Interviewer: The target is an RNA-binding S4 domain-containing protein from Verrucomicrobiota: MSGEPVAKARIDRWLWAVRQFKTRTLASDACRGGKIRVRDEKVKPSYGLKVGEVVEIQSGPITKCLKVVGLIEKRVGAKLVAAFMKDLTPPEDYMLLQQTAAQKVLRRDRGTGRPTKRDRREIERLFGED

The starting minibinder is: PPYYEAEIQLIEHMANYYESEAIQRAVREFKAIVKRGDLSADQLRARWRELKRKYGVNHPKLNMLIGQTIDLIALQQ

Computed backbone of the complex, before any changes:
């Protein structure tokens, strides 16, 4: 849990460190799969991030926009993430997905059945680790 | 984990995105009330109305999201 800043950070390690992916392998796979962009260009997992850059993550139908506030390659607790990353994604992008999933859950309570694991996973994935 | 955790995170994101101290304070108190886990949906709605008056919050999208969060909390009770 070292908080010591680094001069450069690999984008795949940084994404894992700020809790955007559950594992480093998932972060690396996202880079190789073209889900991660900087300045509108796909990046290799080893891309060296700089403070101030914006990382774009394709996450289902939305694109998350994450500003690099600090460089780190060791995973931190959720409370410390804000020291290294700021989420610039407009709330409206998240709200569309959240409302659809919430409406499905609420509609099932009123007359059809219990929420599924898929419905819960959709809601949790908006902000959580994959 | 509660169904509404993602909604709480979205509420916090909205407060931080707009950089509104009034909203941030209202949301912080609402979260604390929810964490205690002892209020009904109607009691939570009343507490949110009180927080809106206390901090002068008037934000329709936030109100809608708070309402949906309360509905989801009620499903877990």
């Amino acid at each position: 849990m070292s908080g010591e800043p680094v001069a450069k950070a690999r984008i795949d390690r940084w994404l894992w460190a700020v809790r955007q992916f559950k594992t480093r392998t998932l972060a690396s796979d996202a880079c190789r799969g073209g889900k991660i962009r900087v300045r509108d260009e796909k990046v290799k997992p080893s891309y060296g991030l700089k403070v101030g850059e914006v990382v774009e993550i394709q996450s289902g139908p939305i694109t998350k926009c994450l500003k690099v506030v600090g460089l780190i390659e060791k995973r931190v607790g959720a409370k410390l993430v804000a020291a290294f990353m700021k989420d610039l994604t407009p709330p409206e992008d998240y709200m569309l997905l959240q409302q659809t999933a919430a409406q499905k859950v609420l509609r099932r309570d009123r007359g059809t059945g219990r929420p599924t694991k898929r419905d819960r996973r959709e809601i949790e994935r908006l902000f959580g680790e994959d | 984990p509660p169904y509404y955790e993602a909604e709480i995170q979205l509420i916090e994101h909205m407060a931080n995105y707009y950089e509104s101290e009034a909203i941030q304070r209202a949301v912080r108190e609402f979260k604390a009330i929810v964490k205690r886990g002892d209020l009904s949906a109607d009691q939570l709605r009343a507490r949110w109305r009180e927080l809106k008056r206390k901090y002068g919050v008037n934000h329709p999208k936030l109100n809608m999201l708070i309402g949906q969060t309360i509905d989801l909390i009620a499903l877990q009770q």

Designer: Every structure and binding outcome here comes from prediction, not measurement.

Interviewer: The binder's Leu10 sits against target Tyr94, Met95, Gln98 and Phe127. What does p.Leu10Trp do?

Designer: The variant ranks far lower, with no reliable placement on the target. Tryptophan is probably too bulky for this spot on helix 1.

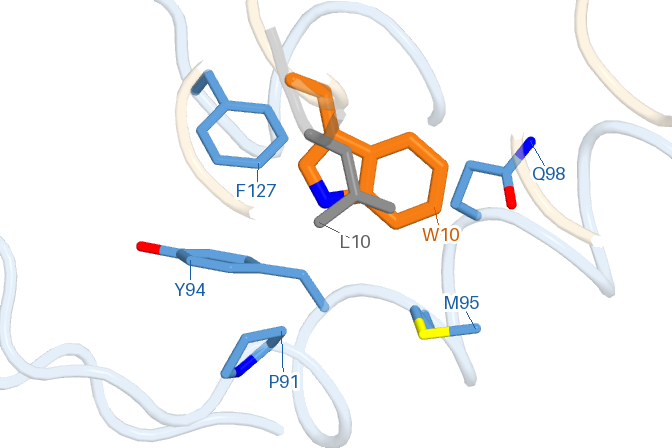
The p.Leu10Trp mutation is overlaid on the earlier pose, with the old side chain gray, the new one orange and target residues, including Tyr94, Met95 and Gln98, blue. Here and below, any dashes link polar atoms that lie close in one sampled model; the description keeps to bonds found in a majority of the models.

Interviewer: What about p.Pro1Gln with p.Gln9Asn? Pro1 grazes target Glu124, and Gln9 rests on target Phe127.

Designer: Predicted affinity is about the same, so the starting design stays. Gln1 has no lasting contact and Asn9 only brushes Phe127, while binder Leu65 and Gln68 pick up target Met95 and Ala102, respectively. The gains may offset the losses.

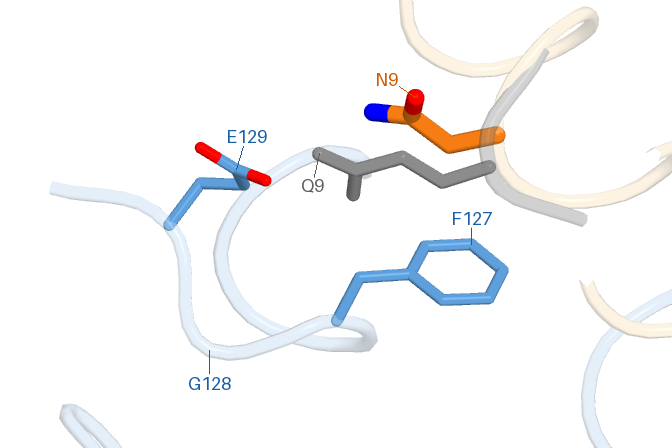
The p.Gln9Asn mutation is shown with target Phe127, Gly128 and Glu129.

Interviewer: Binder His13 lies against target Asp87, Pro91, Tyr94 and Phe127, and hydrogen-bonds to the Thr89 backbone. How does p.His13Val fare?

Designer: It is predicted to bind far worse. No dependable complex emerges, plausibly because valine's side chain offers neither the ring nor the hydrogen bond.

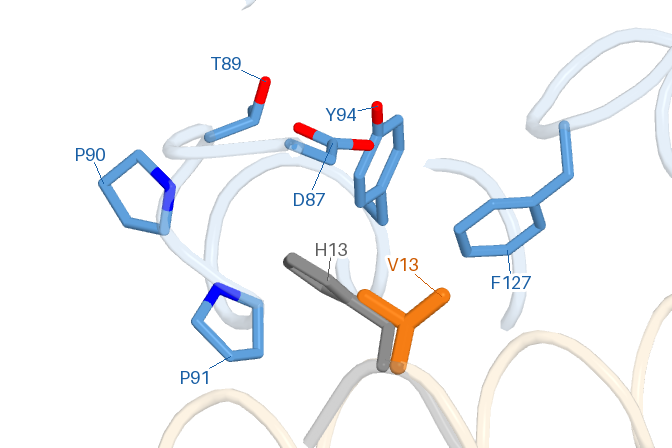
An overlay shows p.His13Val with target Asp87, Thr89, Pro91 and Tyr94.

Interviewer: And p.Gln9Trp with p.Asp71Tyr? Gln9 meets target Phe127, and Asp71, on helix 4, meets target Leu106.

Designer: The calculation disfavors the pair and leaves the binder's position uncertain. Either large ring could crowd the interface.

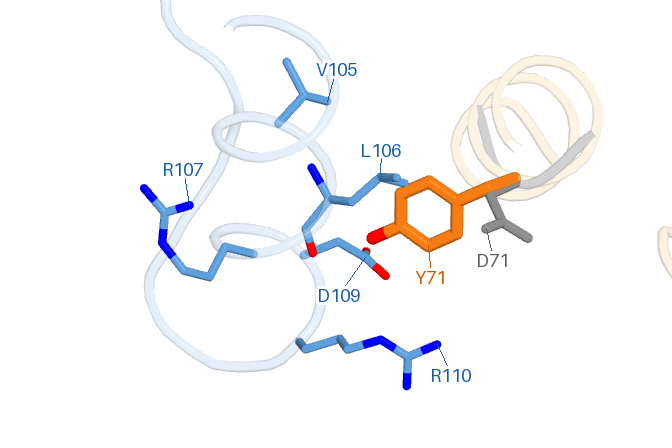
An overlay shows p.Asp71Tyr with target Val105, Leu106 and Arg110.

Interviewer: Binder Met64, also on helix 4, leans on target Gln99. What happens with p.Met64Tyr?

Designer: The rank hardly moves, and the mutation is not kept. Tyrosine only skims target Met95 and Gln99, suggesting that packing here matters little.

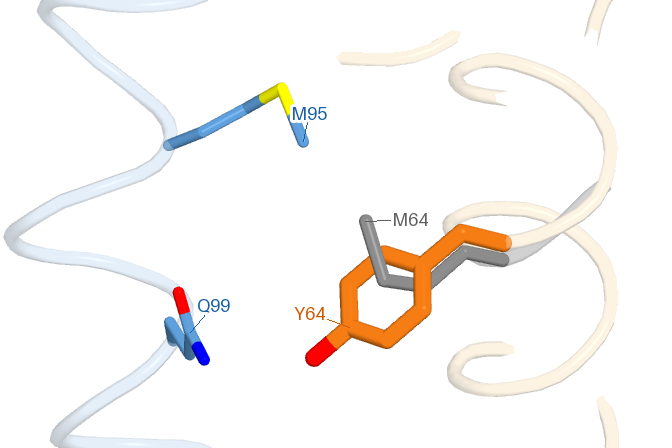
The p.Met64Tyr mutation appears beside target Met95 and Gln99.

Interviewer: Take p.Leu39Ala in a loop with p.Pro60Ala in helix 4. Neither original residue consistently touches the target.

Designer: Predicted affinity is higher, making this the best design so far. Neither alanine engages the target, and binder Tyr3 and Met64 lose their packing against target Arg120 and Gln99. The contacts don't explain the gain. Alanine may suit the helix better than proline, but the two effects can't be separated.

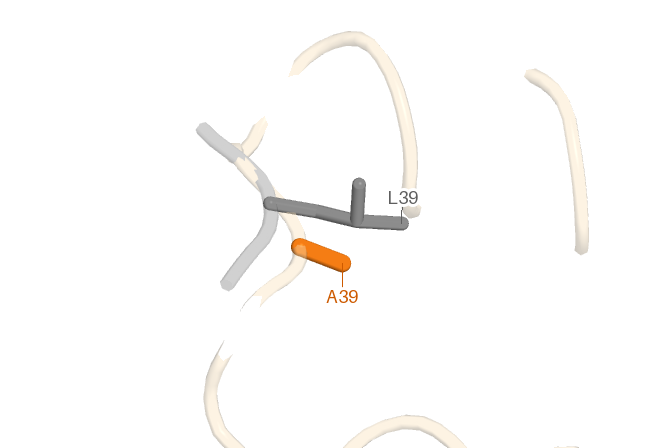
The p.Leu39Ala site has no target residue near enough to draw.

Interviewer: On that background, what about p.Glu7Gln with p.Met64Glu? Glu7 touches and hydrogen-bonds to target Gln98, while Met64 now grazes target Met95 and Gln99.

Designer: This variant ranks lower, although Gln7 keeps both interactions and Glu64 hydrogen-bonds to Gln99. Relocating a negative charge may cost more than the new bond returns.

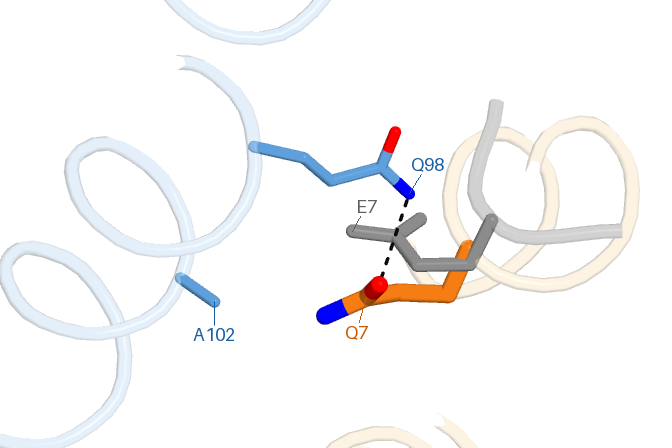
The p.Glu7Gln mutation is shown with target Gln98 and Ala102.

Interviewer: Binder Lys31, on helix 2, has no regular contact with the target. What does p.Lys31Arg do?

Designer: It is predicted to bind far better, and joins the two alanines in the best design so far. The binder shifts: its Ala6 makes a backbone hydrogen bond with target Gln98, and its Leu65 settles against target Pro91 and Glu92. Binder Tyr18 loses its hydrogen bond to Glu92, and binder Leu72 leaves target Leu106. Arg31 itself stays off the interface, so its effect is presumably indirect.

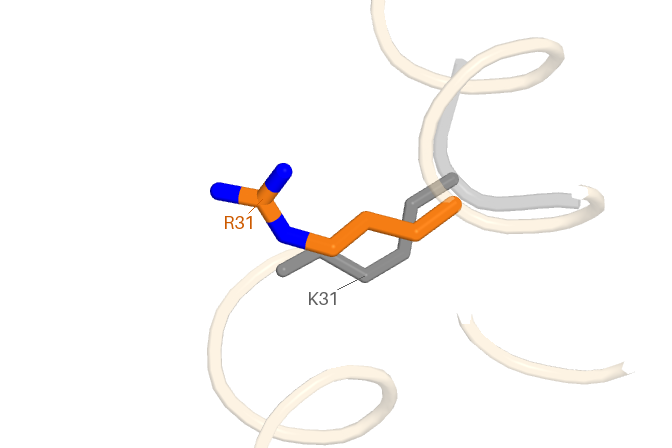
The p.Lys31Arg site is shown with the old binder laid onto the new pose and no target residue in range.

Interviewer: From there, consider p.Ala6Pro with p.Arg25Lys. Ala6 has that bond to target Gln98, and Arg25, on helix 2, has no stable target partner.

Designer: Predicted affinity is much lower. The binder moves again, with Pro6 on target Ile123 and binder Glu7 in a salt bridge with target Arg120. The backbone bond goes, as does binder Leu65's packing, and the new contacts apparently can't compensate.

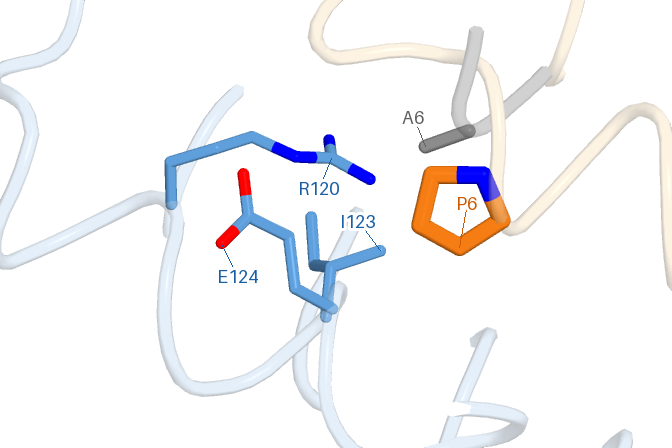
An overlay shows p.Ala6Pro with target Arg120, Ile123 and Glu124.

Interviewer: How about p.Tyr18Arg with p.Thr69Val? Tyr18, in a loop, brushes target Pro91, and Thr69, on helix 4, brushes target Met95.

Designer: Together they are expected to hurt badly, and no trustworthy arrangement appears. Such light contacts don't explain that; either residue might support the binder's own fold.

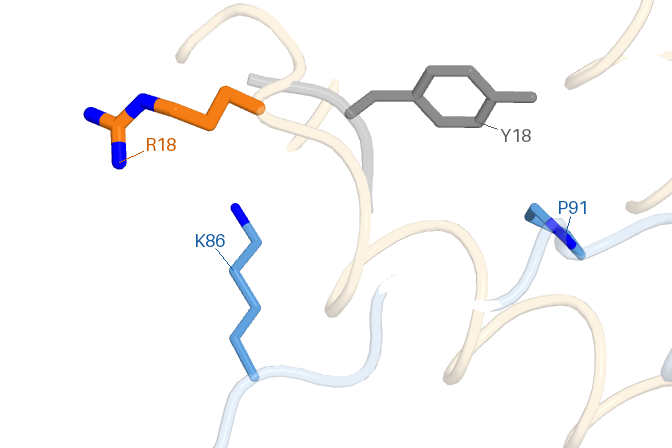
An overlay shows p.Tyr18Arg with target Lys86 and Pro91.

Interviewer: What of p.His13Asn with p.Gln68Asp? His13 still holds the target's Thr89 backbone, Asp87, Pro91 and Tyr94, while Gln68 lies on target Met95.

Designer: The variant ranks far lower and can't be placed with confidence. Asparagine can hydrogen-bond but lacks the ring, and aspartate may be a poor neighbor for nonpolar methionine. Either could be responsible.

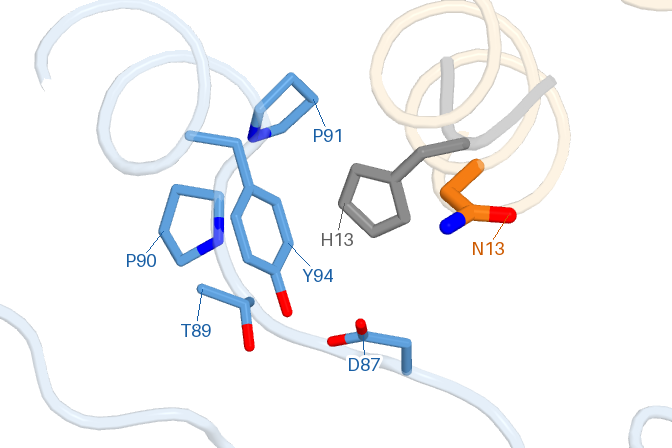
An overlay shows p.His13Asn with target Asp87, Thr89 and Tyr94.

Interviewer: Binder Leu10 now rests on target Met95 and Gln98. What comes of p.Leu10Ile?

Designer: The calculation strongly disfavors it. Ile10 adds target Tyr94 and Phe127 to those contacts, but binder Ala6 loses its backbone bond, and binder Leu65 leaves target Pro91 and Glu92. Branching closer to the backbone may alter how the helix sits, so touching more residues need not help.

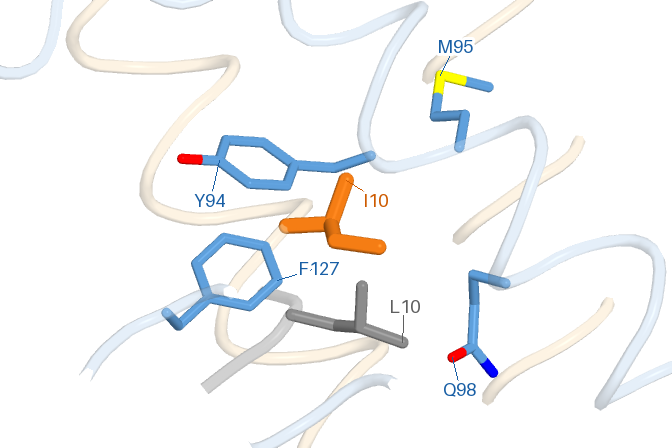
An overlay shows p.Leu10Ile with target Tyr94, Met95, Gln98 and Phe127.

Interviewer: And p.Ala6Ser with p.Leu65Ile? Ala6 bonds to target Gln98, and Leu65 covers target Pro91, Glu92 and Met95.

Designer: That pair is predicted to bind much worse. Ile65 keeps the same partners, while Ser6 only grazes Gln98. The lost hydrogen bond is one possible cause, and a poorer fit of isoleucine is another.

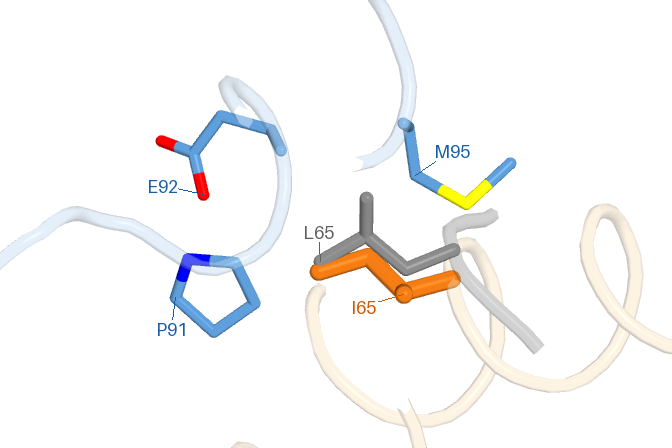
The p.Leu65Ile mutation appears with target Pro91, Glu92 and Met95.

Interviewer: Suppose p.Ala6Pro, at that same Gln98 contact, comes with p.Lys52Val, on helix 3 and off the interface?

Designer: It ranks lower. Pro6 lies against target Ile123 and Glu124, and binder Glu7 now hydrogen-bonds to Gln98. Losing the backbone bond and binder Leu65's packing probably outweighs that.

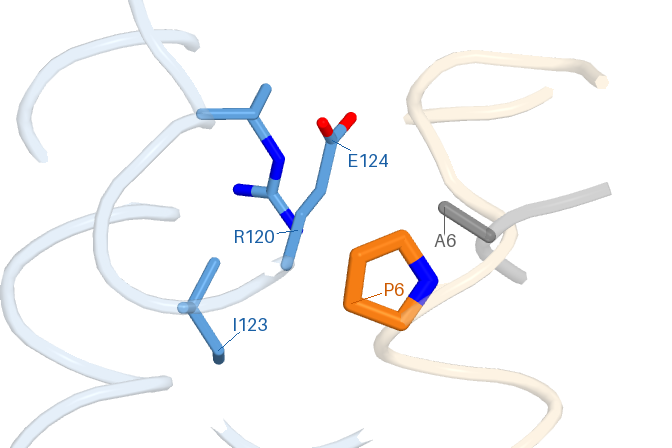
The p.Ala6Pro mutation is overlaid beside target Arg120, Ile123 and Glu124.

Interviewer: What if p.Ala6Pro accompanies p.Glu7Gly? Glu7 only skims target Gln98, the partner of Ala6.

Designer: Predicted affinity is far lower. Pro6 again meets target Ile123 and Glu124, and Gly7 skims Gln98. Binder Tyr3 gains target Val105, Pro115 and Arg120, but binder Leu65 comes away. Proline beside flexible glycine may also weaken helix 1.

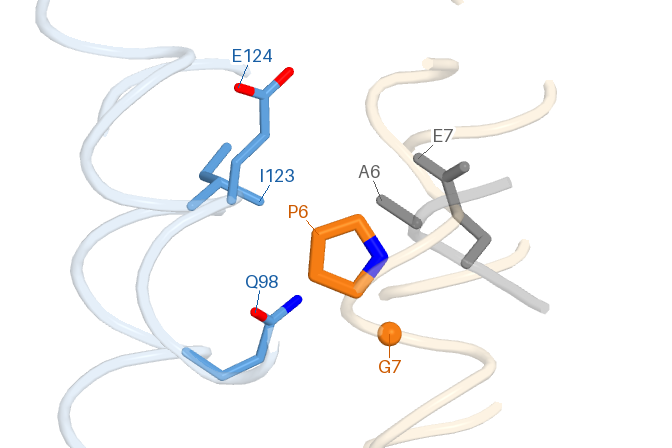
An overlay shows p.Ala6Pro and p.Glu7Gly with target Gln98, Ile123 and Glu124.

Interviewer: How does p.Glu7Gly do with p.Leu10Phe? Glu7 has that light touch, and Leu10 sits on target Met95 and Gln98.

Designer: They are strongly disfavored, with no convincing bound structure. Phenylalanine may fit poorly where tryptophan and isoleucine also rank below leucine, though glycine could contribute.

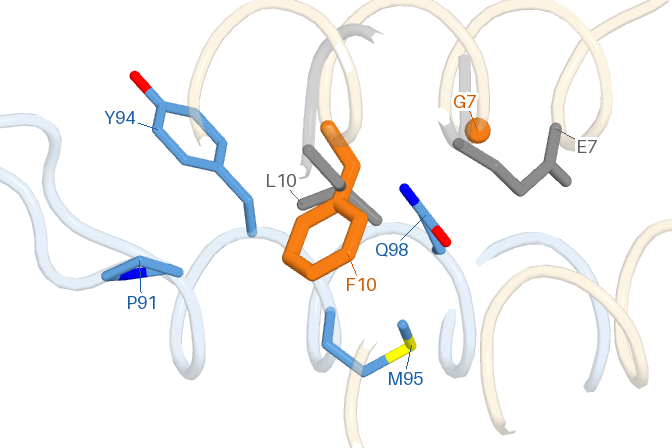
The p.Leu10Phe and p.Glu7Gly mutations appear with target Tyr94, Met95 and Gln98.

Interviewer: What does p.Ala6Pro do alone, replacing the residue bonded to target Gln98?

Designer: It is expected to hurt greatly. Pro6 moves onto target Ile123 and Glu124, while the backbone bond and binder Leu65's packing disappear. Proline is thus enough to cause the losses seen in its pairings, perhaps by distorting helix 1. The smaller drop alongside p.Lys52Val has no clear explanation in the contacts.

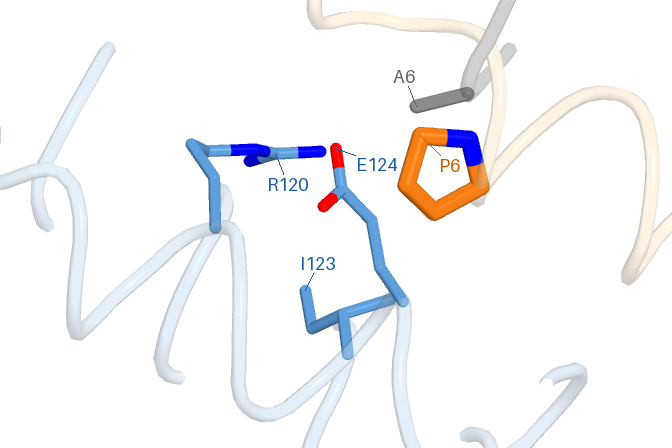
An overlay shows p.Ala6Pro near target Arg120, Ile123 and Glu124.

Interviewer: What about p.Tyr17Thr with p.Leu65Ala? Tyr17, on helix 1, lies along target Leu88 to Pro91, and Leu65 meets target Pro91, Glu92 and Met95.

Designer: The variant ranks far lower, and its placement is unreliable. Both mutations shrink side chains, which likely removes packing around Pro91, though their shares are unknown.

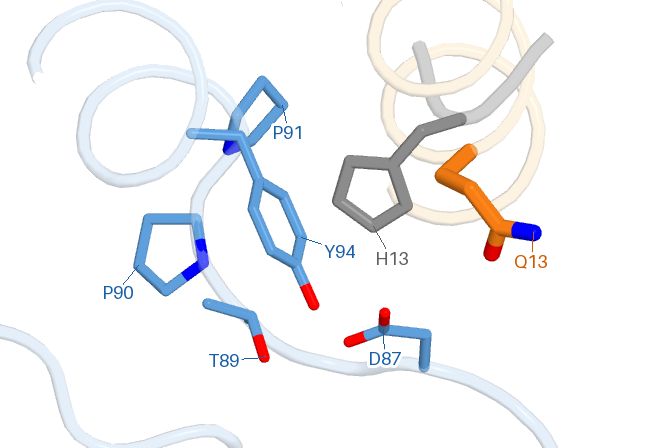
An overlay shows p.His13Gln with target Asp87, Thr89, Pro91 and Tyr94.

Interviewer: Before that pair in the order of variants comes p.His13Gln with p.Gln68Ser, on the same background. His13 holds the target's Thr89 backbone and nearby residues, and Gln68 touches target Met95. How does it fare?

Designer: It is predicted to bind far worse, with no credible complex. As with valine and asparagine, the missing histidine ring may matter, and serine may be too short to reach Met95. Neither this variant nor the one with p.Tyr17Thr and p.Leu65Ala is kept.

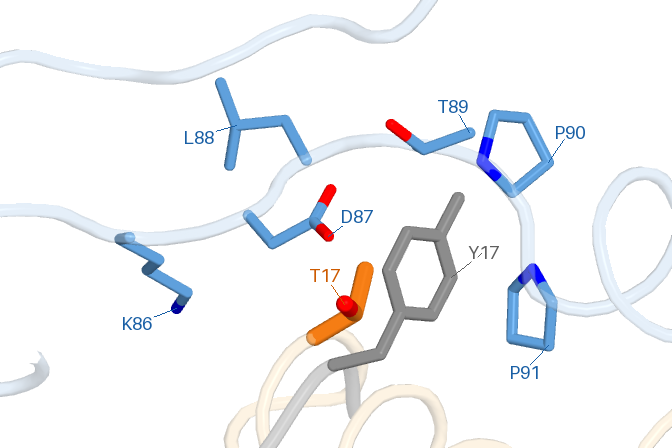
An overlay shows p.Tyr17Thr with target Leu88, Thr89, Pro90 and Pro91.

Interviewer: Which design is best overall?

Designer: The one carrying p.Lys31Arg, p.Leu39Ala and p.Pro60Ala, which ranks far above the start: PPYYEAEIQLIEHMANYYESEAIQRAVREFRAIVKRGDASADQLRARWRELKRKYGVNHAKLNMLIGQTIDLIALQQ

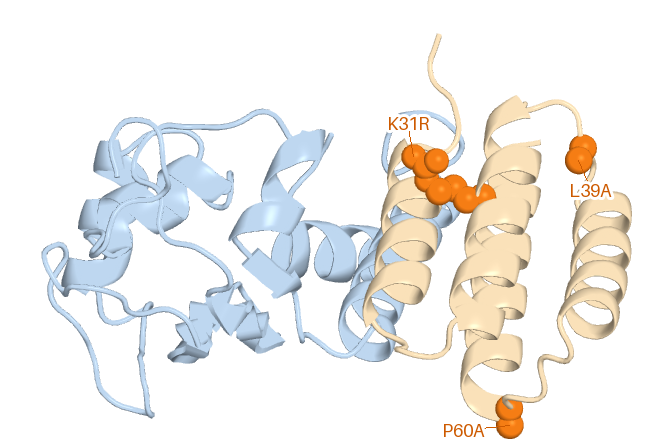
The final complex shows the target in pale blue, the binder in pale orange and the changed side chains as orange spheres.

Interviewer: What does this target want from a binder?

Designer: The predictions favor a close fit along target Lys86 to Gln98. On the binder's helix 1, that means small Ala6 with its backbone bond, leucine's shape at 10, the hydrogen-bonding ring of His13, and Met14 and aromatic Tyr17 around target Pro91. From helix 4, nonpolar Leu65 covers target Pro91, Glu92 and Met95, supported by binder Gln68, Leu72 and Leu75. Binder Glu19 and Lys61 form salt bridges with target Lys86 and Glu92.

The calculation disfavors proline at binder position 6, aromatic rings or isoleucine at 10, replacing His13, and shrinking Tyr17 and Leu65 together. It favors keeping those contact residues, with the gains coming from Arg31 and the paired Ala39 and Ala60, none of which steadily touches the target.